# Nanobody design review: a Pseudoalteromonas DUF3019 protein

The binder covers a surface of strands and neighbouring loops on a DUF3019 domain-containing protein from Pseudoalteromonas, where charged, polar and hydrophobic side chains lie close together. All structures and binding outcomes here are computed, and none is measured.

Target sequence: MTMIKNIGLTLLAATTGLGCQLVTPVKLQVNGLEFENVGTSAMTNVQLKVGPAGNQVSCSLIEPQNSCGTGFPSKWYSGEDLTVNWQQDGRNYTQQLVLEYAQFDDSTKHYRVIVKLSSVGKINAEILPFTL

Starting nanobody: QVQLQESGGGLVQPGGSLRLSCAASGFTISASLTYWVRQAPEKGLEWVSTIGSDSGNTYYKDSVKGRFTVSRDNAKNTLYLQMNSLKPEDAAQYYCARSRGGNNEQDYRGQGTQVTVSS

Modelled complex:
Amino acid sequence: MTMIKNIGLTLLAATTGLGCQLVTPVKLQVNGLEFENVGTSAMTNVQLKVGPAGNQVSCSLIEPQNSCGTGFPSKWYSGEDLTVNWQQDGRNYTQQLVLEYAQFDDSTKHYRVIVKLSSVGKINAEILPFTL
Amino acid sequence: QVQLQESGGGLVQPGGSLRLSCAASGFTISASLTYWVRQAPEKGLEWVSTIGSDSGNTYYKDSVKGRFTVSRDNAKNTLYLQMNSLKPEDAAQYYCARSRGGNNEQDYRGQGTQVTVSS
């Protein structure tokens, strides 16, 4: 899949004929989220929040080497910070990341996000299409 | 061994209803991201609906929203798709799928069940 990098938002009014078209930044339809516990102990209250608006999803318990699927907190992803929180072995962990999504150029497709969580605050995430 | 078996397809008139079932074995359906996709002849796969494993949050393609309802019965380890107000454009082979997670090449799916909508 080939994608256009660094598409900027340019918002211009066309009513006067001065014009540039309204250019919407690349955004991605995300309708699934899976947390994977790649660690050695249970994780509880696993949450993901998209941006400062506070929309979030959570899983109550993920056993070691297991996963929990949910939906993504919003319909669209446009490069917002993701904040992931969880509890493990009596400790609270918080990590932030931004998904690299510019290579996904088809706004009609639906995607899911996989977040892999390990002990000591290490996370990794990736974007996959809903395909068979 | 992970297996998924779809059933409940058939021939219906426009405006009719069908309930598709997906019996899962080899994994616990409530512990995975599961979803429905469909394929019409000579067309690509099209995402239809997703149900999350935790609270059962549901998501739908816009064209089926309000007409289709995805659900599951954890005691029977079975995923459902209730399809109401069916249209000719809904005719397809329907598959249920389970996410493999990570960078796996393919998700698990069944053999599918055919939905035909005829006037």
């Amino acid at each position: 899949m080939t994608m256009i990098k660094n598409i900027g938002l340019t918002l211009l009014a066309a009513t006067t004929g001065l014009g540039c078209q309204l250019v919407t930044p690349v955004k991605l339809q995300v309708n699934g989220l899976e947390f994977e516990n790649v660690g050695t102990s249970a994780m509880t209250n696993v949450q993901l929040k998209v941006g400062p608006a506070g929309n979030q999803v959570s899983c109550s318990l993920i056993e070691p080497q297991n996963s929990c699927g949910t939906g993504f907190p919003s319909k669209w992803y446009s490069g917002e910070d993701l904040t992931v929180n969880w509890q493990q072995d009596g400790r609270n962990y918080t990590q932030q990341l931004v998904l690299e999504y510019a290579q996904f150029d088809d706004s009609t497709k639906h995607y899911r996000v996989i977040v892999k969580l390990s002990s000591v605050g290490k996370i990794n995430a990736e974007i996959l299409p809903f395909t068979l | 061994q992970v297996q998924l078996q779809e059933s409940g397809g058939g021939l219906v008139q426009p405006g009719g209803s069908l309930r598709l079932s997906c019996a899962a074995s080899g994994f616990t359906i409530s512990a995975s991201l599961t979803y429905w996709v469909r394929q019409a002849p000579e067309k690509g796969l099209e995402w239809v609906s997703t149900i999350g494993s935790d609270s059962g949050n549901t998501y739908y393609k816009d064209s089926v929203k309000g007409r289709f309802t995805v659900s599951r019965d954890n005691a029977k380890n079975t995923l459902y798709l209730q399809m109401n107000s069916l249209k000719p454009e809904d005719a397809a082979q329907y598959y249920c799928a389970r996410s493999r997670g990570g960078n796996n090449e393919q998700d698990y799916r069944g053999q599918g069940t055919q939905v035909t909508v005829s006037s």

Numbering runs sequentially along each chain, with no antibody scheme. The starting design is the first lead. Its CDR2 lies against target G69 and T70, its CDR3 meets target E34 and R112, and its Y35 and W47 rest on target F130.

## 1. S99Y

Following S99Y in CDR3, the binder is predicted to bind far less tightly. Serine hydrogen-bonds to target E34 and R112, whereas the mutant cannot be placed reliably. A tyrosine ring is probably too large for this polar site. S99 stays.

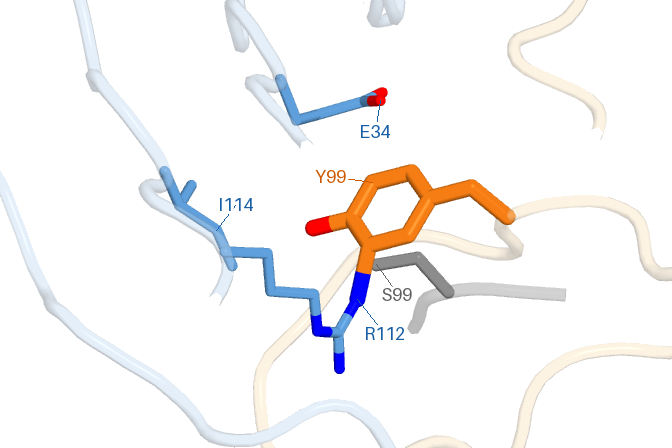
S99Y beside target E34, R112 and I114, with the old side chain gray, the new one orange and target residues blue. In every panel, a dashed line is a polar contact in that particular model; the text goes by what most predictions agree on, which may be fewer bonds.

## 2. D107Y

Predicted binding with D107Y roughly holds. This CDR3 residue trades its salt bridge with target R112 for a hydrogen bond, packing against target R112, F130, T131 and L132, and a backbone bond to T131. The pose shifts, and binder W47 leaves target F130. Gains and losses seem to cancel, and the current lead keeps D107.

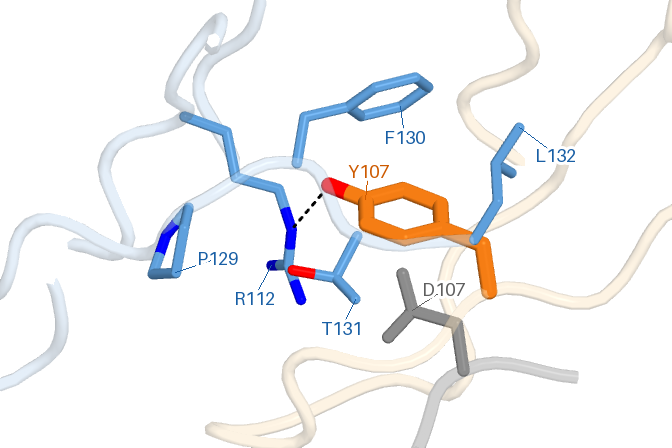
D107Y beside target R112, F130, T131 and L132.

## 3. G102W

The modelled interaction of the G102W mutant gains strength over the current lead. Glycine in CDR3 only grazes target E36, while tryptophan lies against target E36, Q65 and N66 and hydrogen-bonds to the Q65 backbone. Binder Y35, R100 and N104 also gain contacts with target F130, L128 and K116, respectively. The indole probably covers unused surface and steadies the loop. G102W is carried forward.

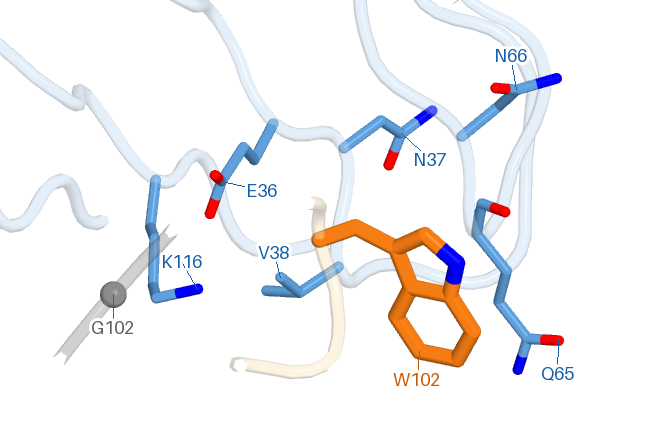
G102W beside target E36, Q65 and N66, with the old binder laid onto the new pose.

## 4. N103H

N103H in CDR3 is a probable impairment to binding, by prediction. Asparagine has no lasting target contact. Histidine hydrogen-bonds to the backbone of target Q65, but binder N104 loses its bond to target K116. The new bond may not repay the disturbance to the loop, and N103 stays.

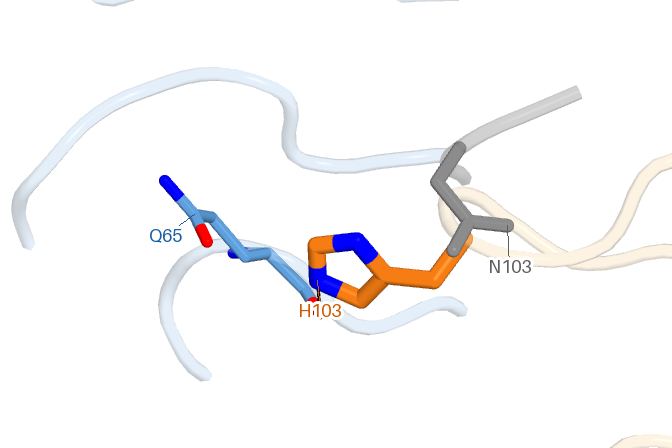
N103H beside target Q65.

## 5. Y35R

Once Y35R enters CDR1, the nanobody is expected to become a much weaker binder. Tyrosine rests on target F130 and hydrogen-bonds to its backbone, while arginine yields no trustworthy pose. A flexible, charged side chain likely suits this aromatic contact poorly, especially near target R112. The mutation is dropped.

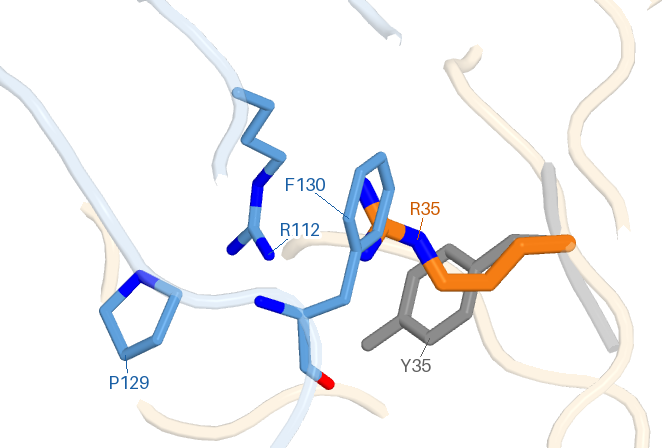
Y35R laid onto the earlier design's pose, beside target R112, P129 and F130.

## 6. R100K

Upon R100K in CDR3, the complex is predicted to form far less readily. Arginine makes a salt bridge with target E126 and leans on target L128, despite the like charge of target K116 nearby. Lysine gives no dependable pose. Charge alone appears insufficient, so arginine's reach and flat guanidinium group may matter. R100 stays.

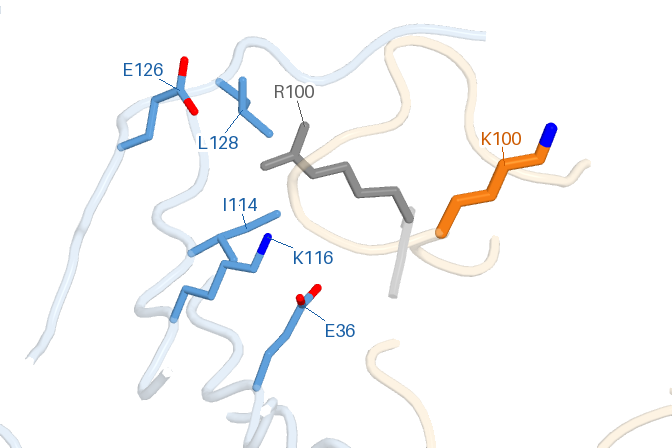
R100K beside target E36, K116, E126 and L128.

## 7. S32H

Computed binding with S32H is about unchanged. Neither residue at this CDR1 position touches the target steadily, which may explain the tolerance. Binder R100 picks up contact with target I114 without evident benefit. The current lead keeps S32.

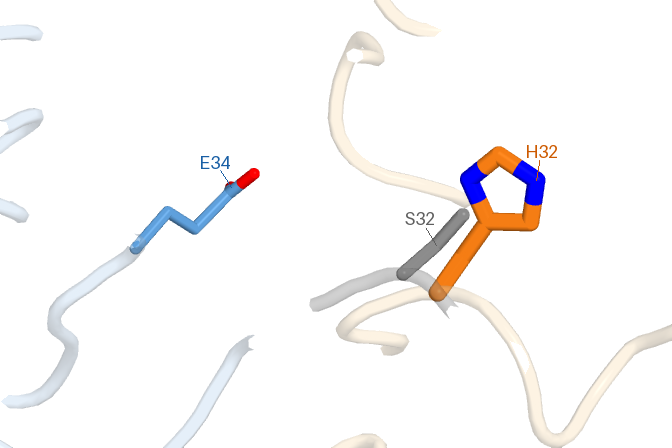
S32H near target E34.

## 8. Y59H

The Y59H mutant makes a stronger predicted interaction than the current lead. In CDR2, tyrosine sits against target G71, while histidine touches both G71 and target N31. The smaller polar ring may fit better between these loop residues. Y59H is carried forward with G102W.

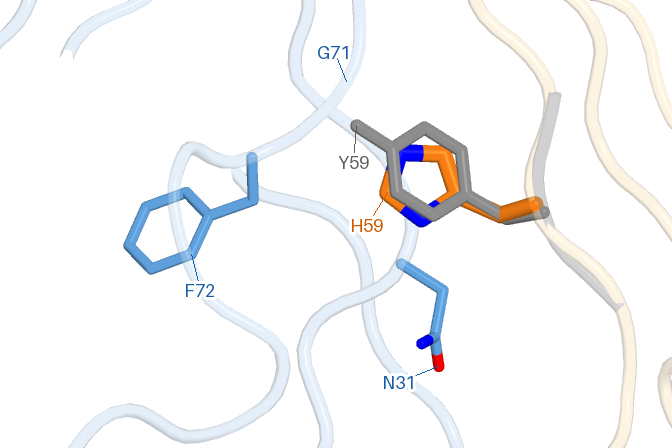
Y59H beside target N31, G71 and F72.

## 9. N103H

N103H, now alongside H59, is predicted to impair binding severely. Neither asparagine nor histidine holds a target contact here. Binder L33 gains target E34, but binder H59 loses target N31, and binder N104 again loses target K116. The harm looks indirect, and the contacts do not explain its size. The mutation is dropped.

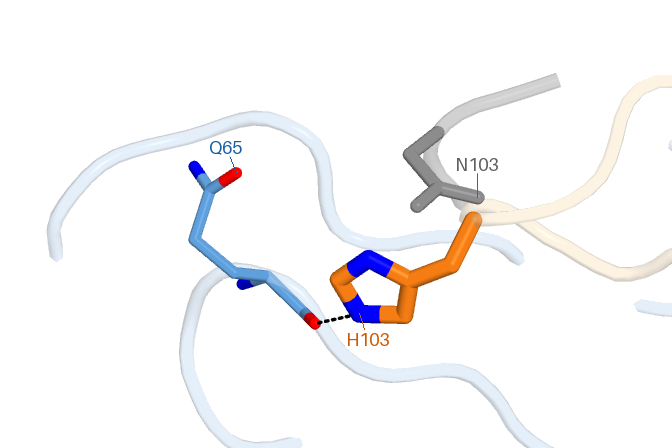
N103H near target Q65.

## 10. Y35F and H59E

Once Y35F and H59E are introduced, the nanobody becomes a tighter binder in the model. In CDR1, phenylalanine preserves the packing on target F130, where tyrosine in the current lead no longer makes a hydrogen bond. In CDR2, glutamate keeps target N31 and gives up G71. Binder L33 gains packing on target E34 and binder G101 gains a backbone hydrogen bond to it, while binder N104 loses target K116.

The tyrosine hydroxyl seems dispensable, but neither mutation is tested alone, so the credit belongs to the pair. Both are carried forward.

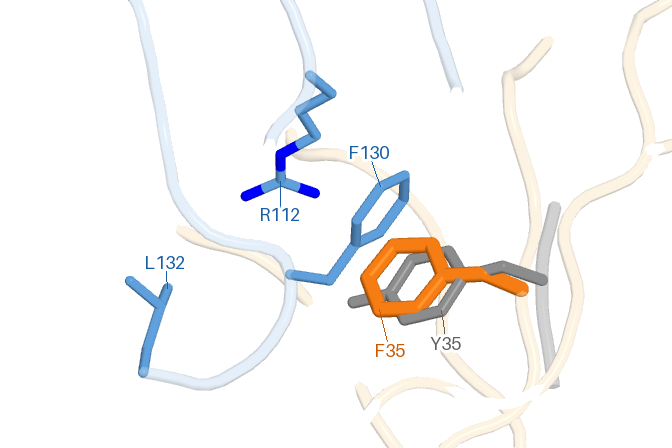
Y35F beside target R112, F130 and L132.

## 11. S99T and W102G

With S99T and W102G in CDR3, the complex is expected to form much less readily. Threonine keeps the hydrogen bond to target R112 but replaces the one to target E34 with packing. Glycine gives up tryptophan's contacts with target V38, Q65, N66 and S67 and only brushes E36. The pose shifts, and binder G101 loses its bond to target E34.

Mutant 3 suggests that removing tryptophan contributes, while threonine's share is unknown. Neither mutation is kept.

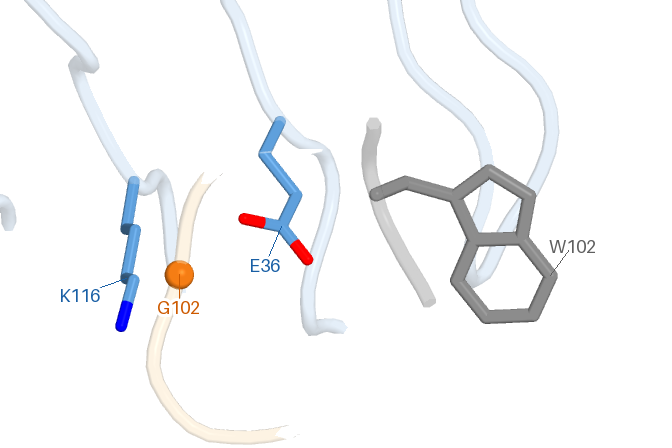
W102G beside target E36 and K116, with the old binder laid onto the new pose.

## 12. N57H

Upon N57H in CDR2, the modelled complex forms far less readily. Asparagine lies against target T70 and hydrogen-bonds to it, whereas histidine moves to target V57 and G71. The binder shifts, its L33 losing a backbone bond to target E34 and its W47 leaving target F130. The small amide probably helps hold the binder in register. N57 stays.

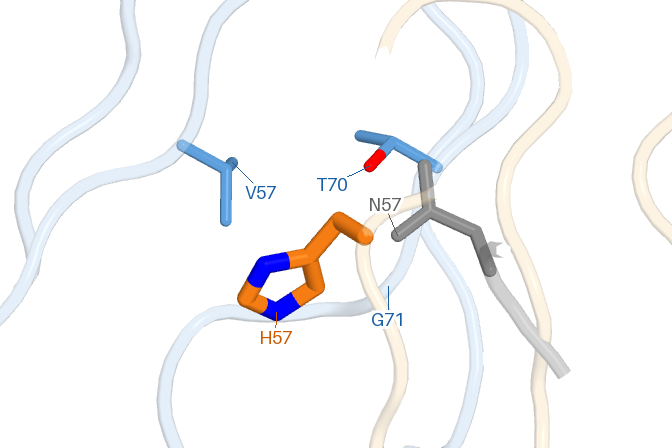
N57H beside target V57, T70 and G71.

## 13. N57H and G101V

Following N57H and G101V, the binder is predicted to bind much less tightly. Histidine again exchanges target T70 for V57 and G71. In CDR3, valine loses glycine's backbone bond to target E34 and finds no stable replacement, and the pose shifts. N57H is already very costly alone, so valine's effect cannot be separated. Both are dropped.

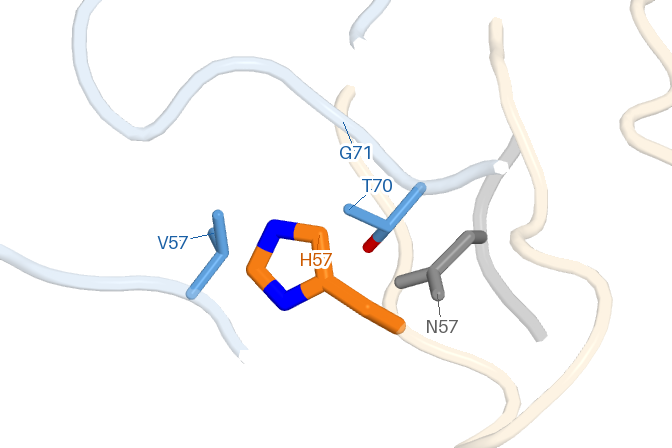
N57H in the double mutant, beside target V57, T70 and G71.

## 14. G101P

Predicted binding with G101P worsens sharply. Glycine bonds to target E34 through its backbone, and the proline mutant has no reliable placement. Proline lacks a backbone NH and restricts loop shape, either of which could be responsible. G101 stays.

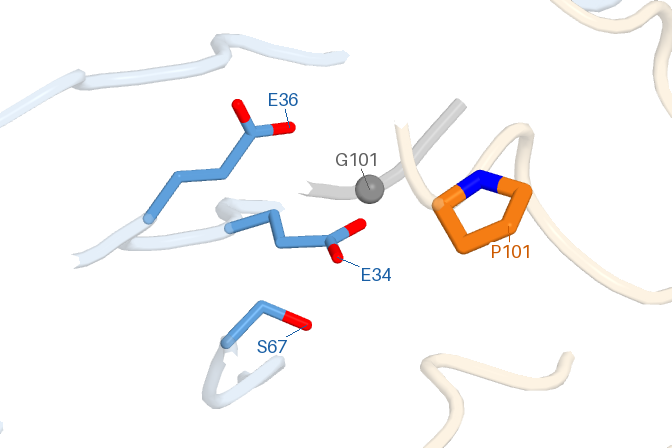
G101P beside target E34, E36 and S67.

## 15. R100E

The computed interaction of the R100E mutant is far weaker than that of the current lead. Arginine now forms salt bridges with target E36 and E126, and glutamate leaves no credible pose. Repulsion from these acids likely outweighs any attraction to target K116. R100 stays.

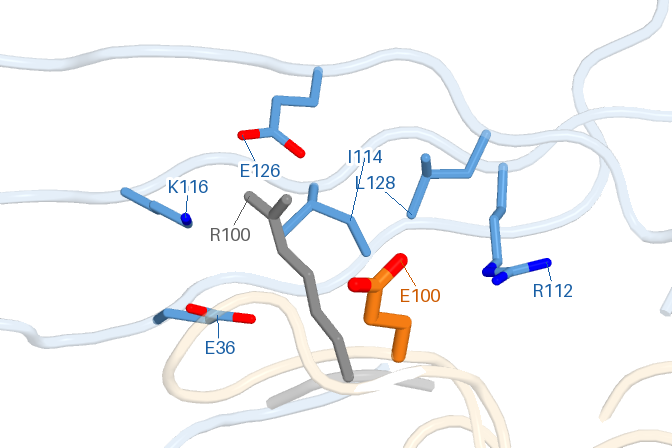
R100E beside target E36, K116 and E126.

## 16. G101N

G101N is a probable impairment, according to the model. Asparagine loses the backbone bond to target E34 and scarcely reaches target E36. Binder W102 rearranges its hydrogen bonds, binder L33 loses its bond to target E34, and binder N57 loses packing on target T70. Together with the proline result, this suggests that the loop needs glycine's small size or flexibility. The mutation is dropped.

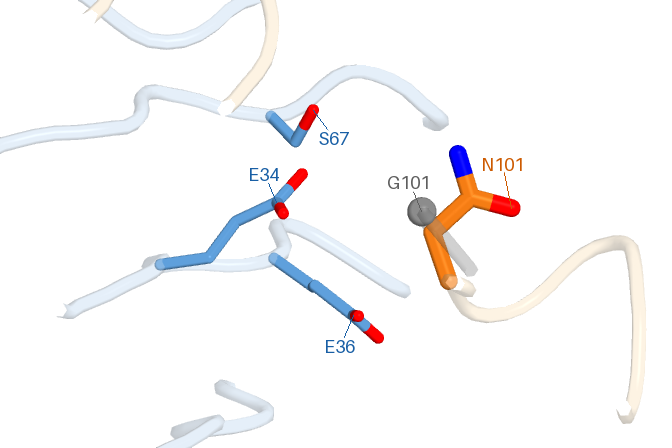
G101N beside target E34, E36 and S67.

## The best design

Mutant 10 ranks highest and is predicted to bind far better than the start, with a confidently modelled interface. Its net mutations are Y35F, Y59E and G102W.

Final sequence: QVQLQESGGGLVQPGGSLRLSCAASGFTISASLTFWVRQAPEKGLEWVSTIGSDSGNTEYKDSVKGRFTVSRDNAKNTLYLQMNSLKPEDAAQYYCARSRGWNNEQDYRGQGTQVTVSS

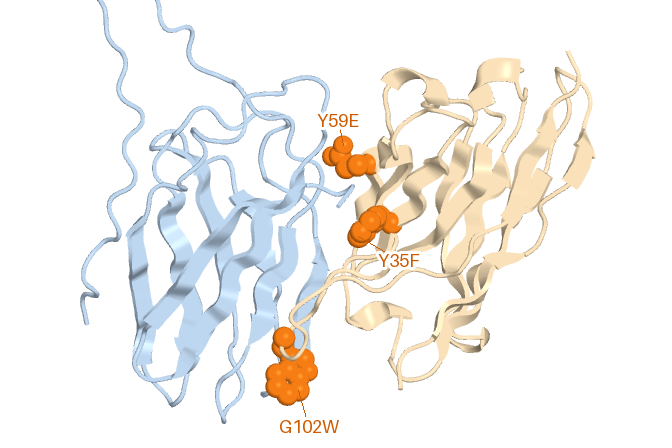
The whole final complex, with the target pale blue, the binder pale orange and side chains that differ from the start as orange spheres.

## What this target wants

The predictions favor a CDR3 matched closely to the target's charged strands. Binder S99 offers a small hydroxyl to target E34 and R112, binder R100 bridges target E36 and E126, and binder G101 presents its backbone to target E34. Binder W102 spreads a large ring across target E36, V38, Q65 and N66.

Elsewhere, they favor an aromatic residue at binder position 35 against target F130, and asparagine at 57 against target T70. At binder position 59, histidine, or glutamate together with F35, reaches target N31. Binder L33, W47, S53 and D62 supply packing, backbone bonds and a salt bridge, but remain untested by mutation. S32H and D107Y are tolerated without gain.

The predictions disfavor tyrosine at binder position 99, lysine or glutamate at 100, replacing glycine at 101, arginine at 35, and histidine at 57 or 103. They favor keeping N103 even though it has no steady contact with the target.